Researcher: The target is a DUF433 domain-containing protein from Cyanophyceae, and the binder is a nanobody.

Target sequence: MVTTVNIGSLIVATSDVCAGRPRINNKRFSVEQIVTLTKEGLSPQQIVSEYSFLTLAEVHAALAYYYANPEQIEQYLEEEMAEYQQLLAQYKSR

Starting nanobody, numbered sequentially along its chain: QVQLVESGGGMVQPGGSLRLSCAASGFTVRRYQMSWVRRAPGKGPEWVSTIRAFTGATYYADSVKGRFTISRDNAKNTLYLQMNSLKPEDTALYYCARGREYSFHFQDFEYWGQGTQVTVSS

In silico complex, binder last:
């Protein structure tokens, strides 16, 4: 029996992971992270080589999601650059 | 056992240059997003620069673009910040910081060093 992967389920969004942004299903790796690596010059195969827990199918699904939703993802990228996680919780004064 | 030890700070006149170093141990610098963060007197932490894990892409705060250069030497497991055209407002305690594994947030700092003081005054 041949197992068929539902490509539509490779990308999900849930409020408790990656701040609710689109991500690889069952992984803490977002579509915008895949897009960032691509803009920095990595091919899908190079991304999988450096991030071996990802599959080519997952990387290509993230890119397909981006090409279908470019304004949404570009806005997230801009928000990531402008937004700041509070450092004080992790910072030790001296 | 993650350790980050900054060095290379000092006193310099406006327009001068300094190169900061951050010796890392307990992890491989290439595999993590590494940043420089500074804390001026009476102010909170300010992100300065970041180098991306693996790709080595570099990013800078607007206030330092064109004057500062972040780099790493993977063989020596060391991060650098070359600071040129220094201004009095660059006076601060400079920290080397490591991000969480797989984090791309420029201000996601999990580990910090003790900092190295840079003072720019005439």
């Amino acid at each position: 029996m041949v197992t068929t992967v539902n490509i539509g389920s490779l990308i999900v969004a849930t409020s408790d992971v990656c701040a609710g942004r689109p991500r690889i299903n069952n992984k803490r790796f977002s579509v915008e992270q895949i897009v960032t690596l691509t803009k920095e010059g990595l091919s899908p195969q190079q991304i999988v080589s450096e991030y071996s827990f990802l599959t080519l199918a997952e990387v290509h699904a993230a890119l397909a999601y981006y090409y279908a939703n470019p304004e949404q993802i570009e806005q997230y990228l801009e928000e990531e650059m402008a937004e700041y996680q509070q450092l004080l919780a992790q910072y030790k004064s001296r | 056992q993650v350790q980050l030890v900054e060095s290379g700070g000092g006193m310099v006149q406006p327009g001068g240059s300094l190169r900061l170093s951050c010796a890392a141990s307990g992890f491989t610098v290439r595999r993590y997003q590494m940043s420089w963060v500074r804390r001026a007197p009476g102010k909170g932490p300010e992100w300065v620069s970041t180098i991306r894990a693996f790709t080595g892409a570099t990013y800078y705060a607007d206030s330092v673009k064109g004057r500062f250069t972040i780099s790493r030497d993977n063989a020596k497991n060391t991060l650098y910040l070359q600071m040129n055209s220094l201004k009095p407002e660059d006076t601060a305690l400079y920290y080397c910081a490591r991000g969480r594994e797989y984090s791309f947030h420029f201000q996601d700092f999990e580990y910090w060093g003790q900092g190295t003081q840079v003072t720019v005054s005439s």

What is the site like?

Modeller: It is largely helical. The target offers acidic Glu40, Glu50 and Glu80, aromatic loop residues Tyr51 and Phe53, and a hydrophobic stretch around Leu87, Leu88 and Tyr91. All structures and outcomes here are computed rather than measured.

Researcher: With the starting design as the reference, what does Arg100→Asn in CDR3 do?

Modeller: It ranks worse. Neither residue keeps a stable contact with the target, but binder Phe109 loses its packing against target Leu87, so the effect may be indirect, through the loop's shape.

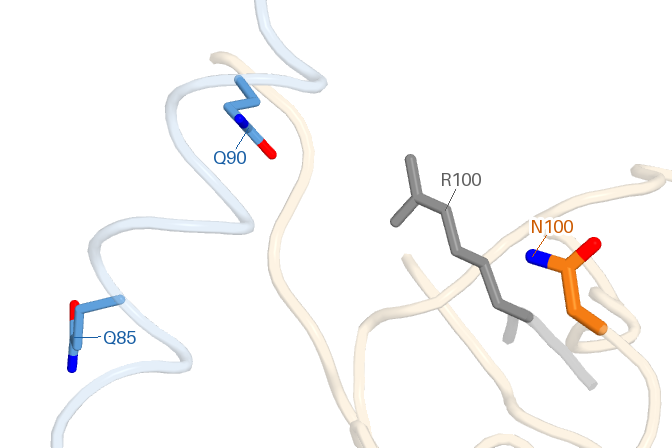
Arg100→Asn is shown with the old side chain in gray, the new one in orange, and target Gln85 and Gln90 in blue. Dashes in these pictures mark polar contacts in a single prediction; the description keeps to bonds found in a majority of the models.

Researcher: And His105→Gln, further along CDR3?

Modeller: That is predicted to be damaging. Histidine lies against target Glu80 and hydrogen-bonds to it, whereas glutamine, though also polar, finds no lasting partner. The packing of binder Tyr59 on target Glu40 and binder Phe109 on target Leu87 also disappears.

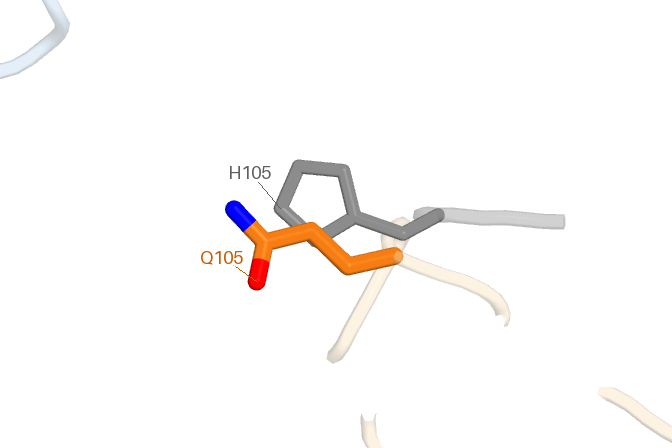
His105→Gln is shown with the old binder laid onto the new pose and no target residue near enough to draw.

Researcher: What about Tyr102→Gly in the same loop?

Modeller: This variant ranks far worse. The tyrosine rests against target Tyr51 and Phe53 while its backbone hydrogen-bonds to target Gln33. With glycine, the binder cannot be placed reliably. Removing the side chain probably empties a hydrophobic contact and loosens the loop.

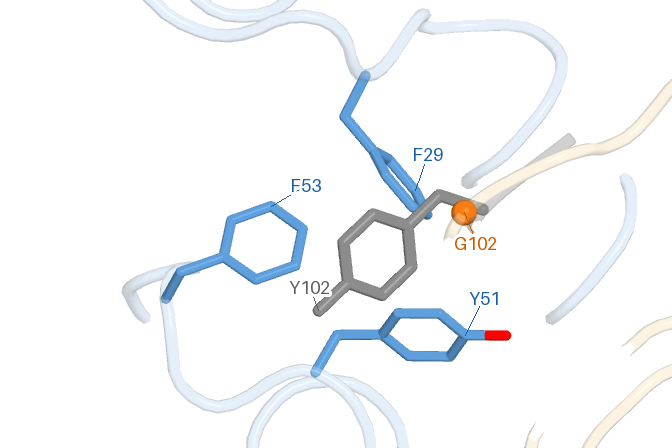
Tyr102→Gly is laid onto the earlier pose, beside target Phe29, Tyr51 and Phe53.

Researcher: How does Ala53→Gly/His105→Arg fare, across CDR2 and CDR3?

Modeller: It ranks worse. Glycine gives up alanine's faint contact with target Tyr51, which binder Phe54 also leaves. Arginine only grazes target Glu83, and the hydrogen bond to Glu80 is gone. Positive charge alone may not suffice there, although the two swaps cannot be judged separately.

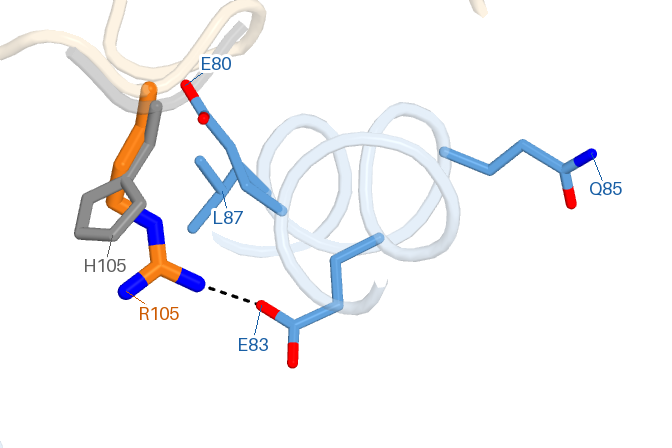
His105→Arg appears with target Glu80, Glu83, Gln85 and Leu87.

Researcher: What happens with Phe54→Val in CDR2?

Modeller: It ranks better and becomes the reference. Phenylalanine contacts target Glu50 and Tyr51, and valine keeps only Glu50. However, binder Arg31 now forms a salt bridge with Glu50 and a hydrogen bond to its backbone. The smaller side chain may make room for that pairing, outweighing the loss of binder Tyr59's packing on target Glu40.

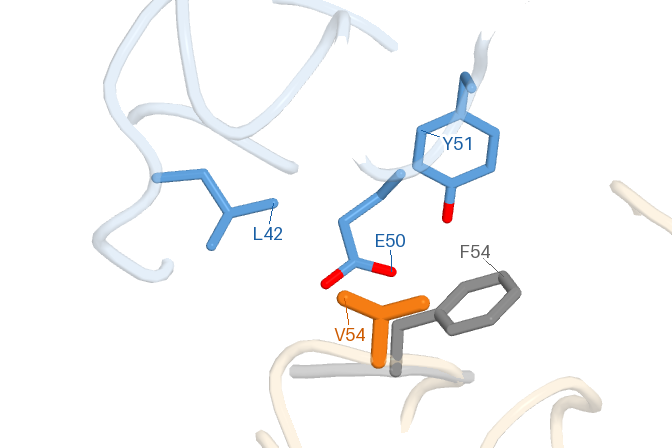
Phe54→Val appears with target Leu42, Glu50 and Tyr51.

Researcher: And Arg31→Gly, in CDR1?

Modeller: The prediction is that it is severely damaging. Glycine makes neither of arginine's bonds to target Glu50, and binder Trp47 also comes away from target Gln85. Those losses plausibly contribute.

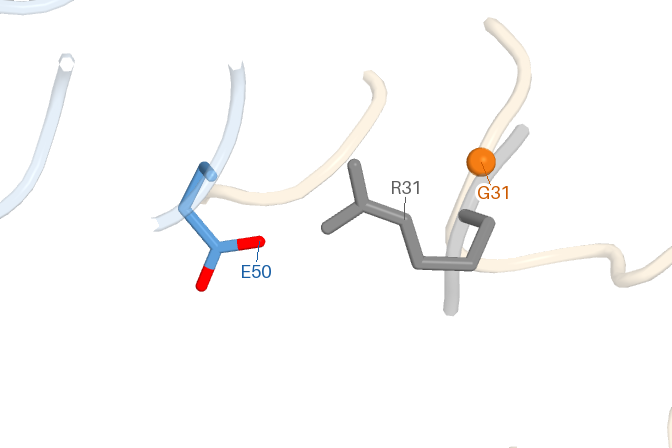
Arg31→Gly is shown beside target Glu50.

Researcher: What does His105→Phe do?

Modeller: It ranks worse. The new ring sits against target Glu80 but cannot hydrogen-bond to it. Glutamine, arginine and phenylalanine all lack that bond in their models, which suggests it is what favors histidine.

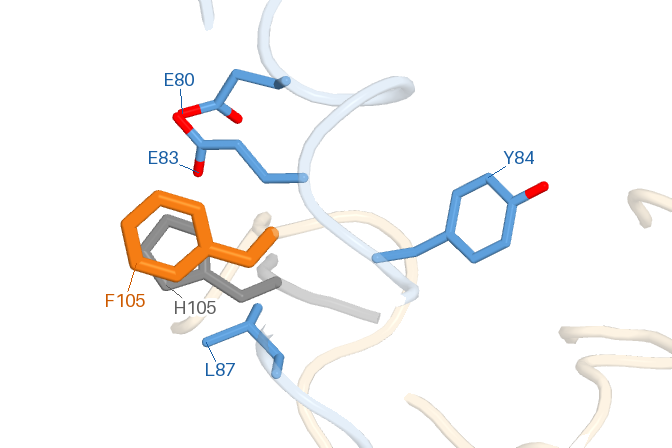
His105→Phe appears with target Glu80, Glu83, Tyr84 and Leu87.

Researcher: How about Arg31→Tyr?

Modeller: That ranks far worse. Tyrosine merely brushes target Glu50, with no salt bridge or backbone hydrogen bond. Bulk and a hydroxyl apparently do not substitute for arginine's flexible, charged reach.

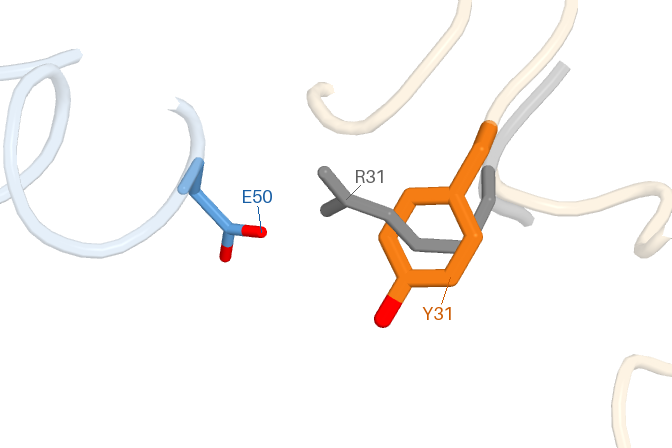
Arg31→Tyr is shown beside target Glu50.

Researcher: And Phe104→Val/Phe109→Tyr, both in CDR3?

Modeller: Together they are predicted to be damaging. Binder Phe104 covers target Gln33, Thr36 and Leu37, while valine trades Leu37 for Glu32. Position 109 has no persistent contact in either this variant or the reference. The binder shifts and picks up contacts elsewhere. Losing hydrophobic cover on Leu37 may matter, but neither swap is isolated.

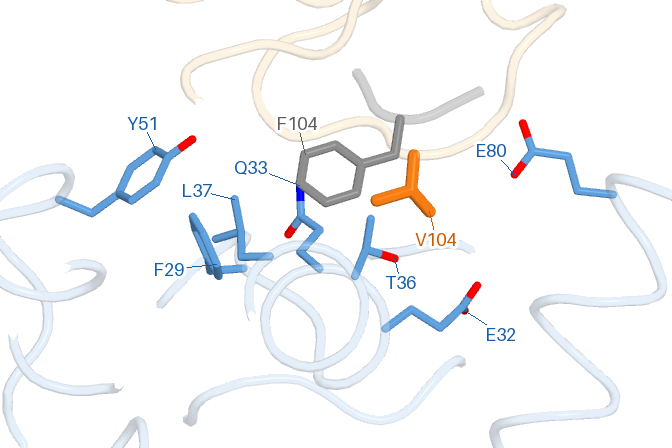
Phe104→Val is shown among target residues including Glu32, Gln33, Thr36 and Leu37.

Researcher: What of Tyr102→Leu/Gln107→Ser, also in CDR3?

Modeller: This pair is predicted to be advantageous and joins Val54 in the reference. Leucine preserves the packing on target Tyr51 and Phe53 and the backbone hydrogen bond to Gln33. Where glutamine meets only target Leu88, serine nestles against Tyr84, Leu87 and Leu88, and its backbone hydrogen-bonds to Tyr91. A smaller residue may let the loop approach that helix. Binder Val54 also gains contact with target Tyr51. This variant alone cannot divide the credit.

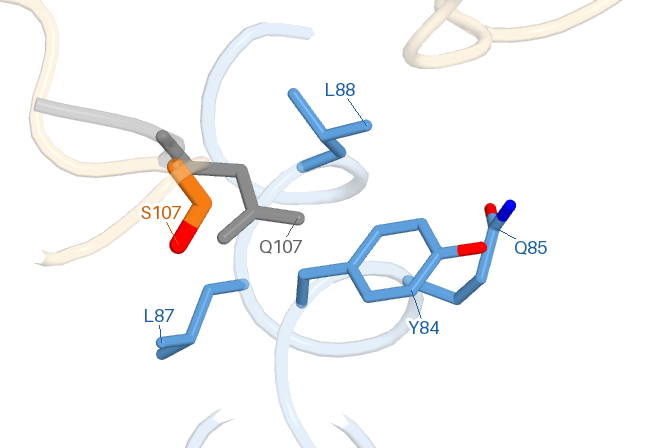
Gln107→Ser appears with target Tyr84, Gln85, Leu87 and Leu88.

Researcher: What does Leu102→Tyr do, with Ser107 retained?

Modeller: It ranks worse, so leucine itself helps in this setting. Both residues contact the same target partners, Gln33, Tyr51 and Phe53, which leaves the preference unexplained locally. Binder Ser107 does lose contact with target Leu87, so the larger ring may alter how the loop sits.

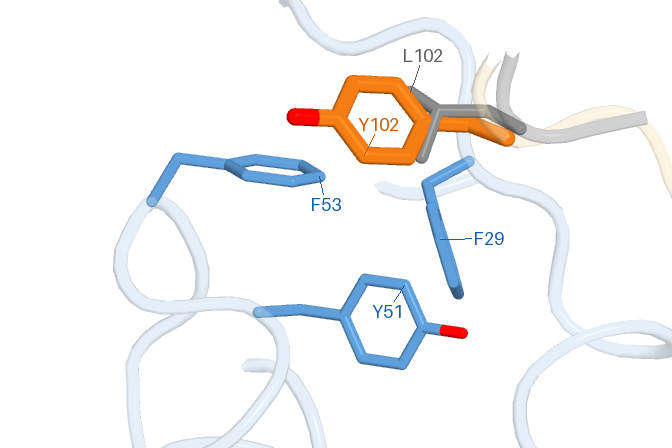
Leu102→Tyr appears with target Phe29, Tyr51 and Phe53.

Researcher: And Arg52→Asn/Ser107→Gln, in CDR2 and CDR3?

Modeller: The variant ranks far worse, and its position on the target is uncertain. In the reference, binder Arg52 forms a salt bridge with target Glu40, and binder Ser107 fits against the hydrophobic helix. Neutral asparagine cannot make that bridge, and glutamine may crowd the helix. Either or both could be responsible.

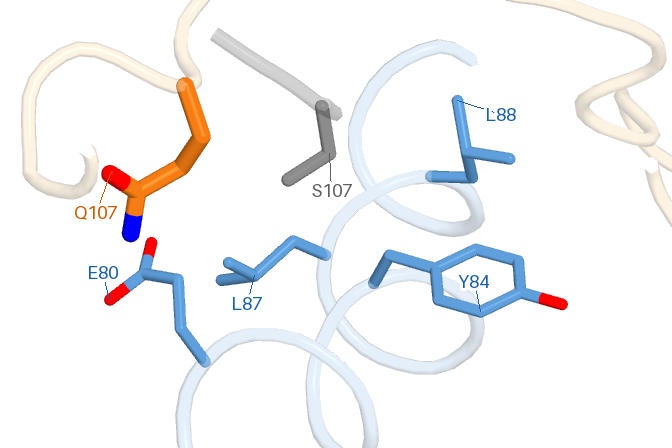
Ser107→Gln is laid onto the earlier pose, beside target Glu80, Tyr84, Leu87 and Leu88.

Researcher: How does Val54→Gly compare?

Modeller: It is predicted to be highly damaging. Valine lies against target Glu50 and Tyr51, and without it no dependable binding arrangement emerges. Since valine also outranks phenylalanine, this position seems to suit a compact side chain that still fills some space.

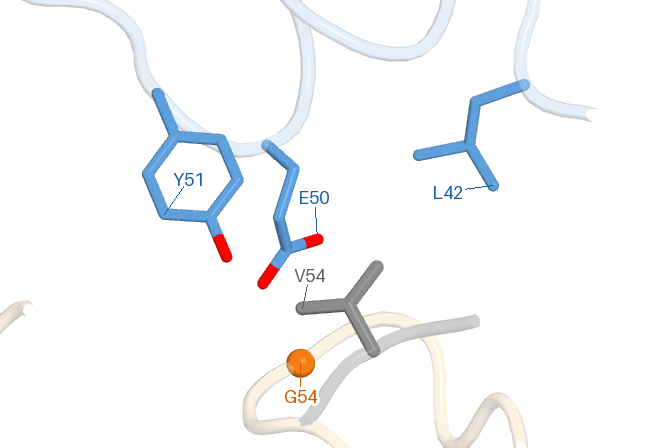
Val54→Gly appears with target Leu42, Glu50 and Tyr51.

Researcher: What about Arg31→His?

Modeller: Histidine ranks far worse. It is shorter and mostly uncharged, and it keeps no hold on target Glu50. Distant contacts go too: binder Arg39 loses its hydrogen bond to the backbone of target Lys92, and binder Ser107 and Phe109 part from target Leu88.

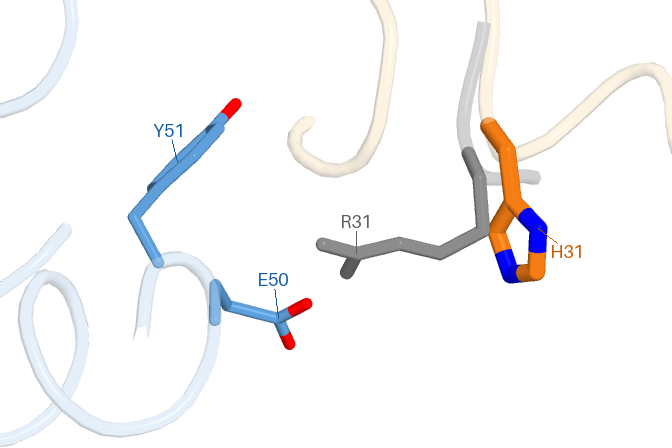
Arg31→His is shown beside target Glu50 and Tyr51.

Researcher: And Phe109→Ile?

Modeller: That swap is predicted to be tolerated, ranking about level with the reference, which stays. In this reference, phenylalanine contacts target Leu88 and Tyr91 and makes a backbone hydrogen bond to Tyr91. Isoleucine retains just the packing on Tyr91, so an aromatic ring appears unnecessary.

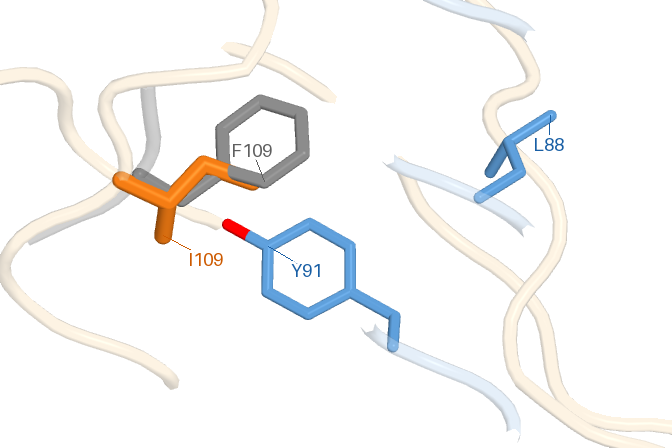
Phe109→Ile appears with target Leu88 and Tyr91.

Researcher: What does Arg31→Thr/Ser107→Gly do?

Modeller: It ranks about the same, and the reference is unchanged. Threonine loses the bonds to target Glu50, while glycine only skims target Tyr84, Leu87, Leu88 and Tyr91. The contacts do not explain this result, given how poorly the other replacements for Arg31 fare. Glycine might compensate, or threonine might be unusually acceptable. Either way, the salt bridge cannot be called indispensable.

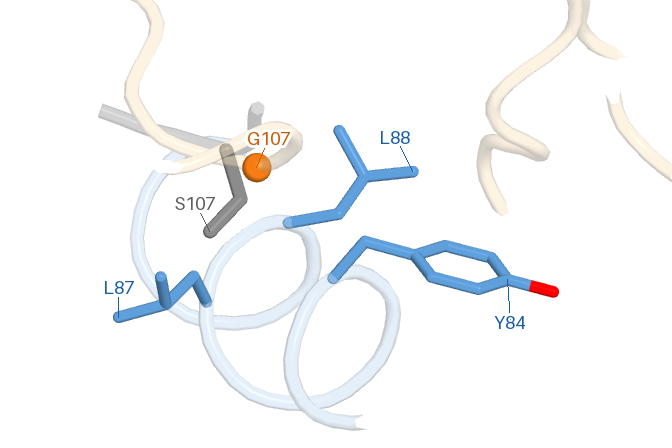
Ser107→Gly appears with target Tyr84, Leu87 and Leu88.

Researcher: Which design is best overall?

Modeller: The one carrying Phe54→Val/Tyr102→Leu/Gln107→Ser. It ranks far better than the start, with moderate confidence in its predicted interface.

Final sequence: QVQLVESGGGMVQPGGSLRLSCAASGFTVRRYQMSWVRRAPGKGPEWVSTIRAVTGATYYADSVKGRFTISRDNAKNTLYLQMNSLKPEDTALYYCARGRELSFHFSDFEYWGQGTQVTVSS

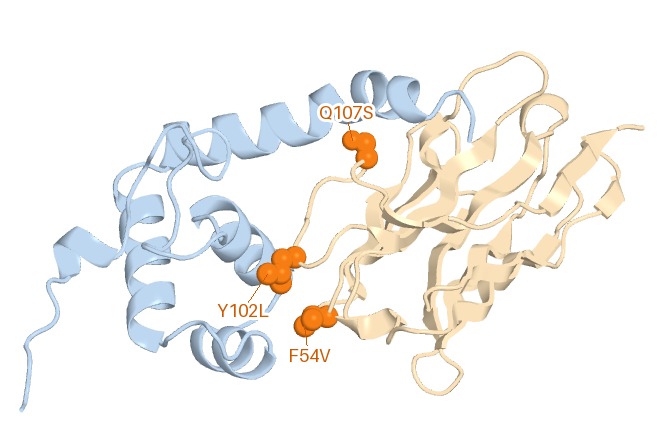
The final complex is shown with the target in pale blue, the binder in pale orange, and side chains that differ from the start as orange spheres.

Researcher: What does this target want from a binder?

Modeller: The predictions favor charged or hydrogen-bonding partners for its acidic residues. Binder Arg30 and Arg31 pair with target Glu50, binder Arg52, Thr55 and Tyr59 engage target Glu40, and binder His105 bonds to target Glu80. Of these, only Arg31 and His105 are supported by single swaps.

For packing, they favor moderately sized hydrophobic side chains, binder Val54 and Leu102, around target Tyr51, and possibly the ring of binder Phe104 over target Leu37. Along the target's hydrophobic helix, a small residue at binder position 107 and a hydrophobic one at 109 appear suitable, alongside framework Pro45, Trp47 and Trp112.

They disfavor glycine at binder positions 54 and 102, asparagine at 100, glutamine or phenylalanine at 105, and glycine, tyrosine or histidine at 31.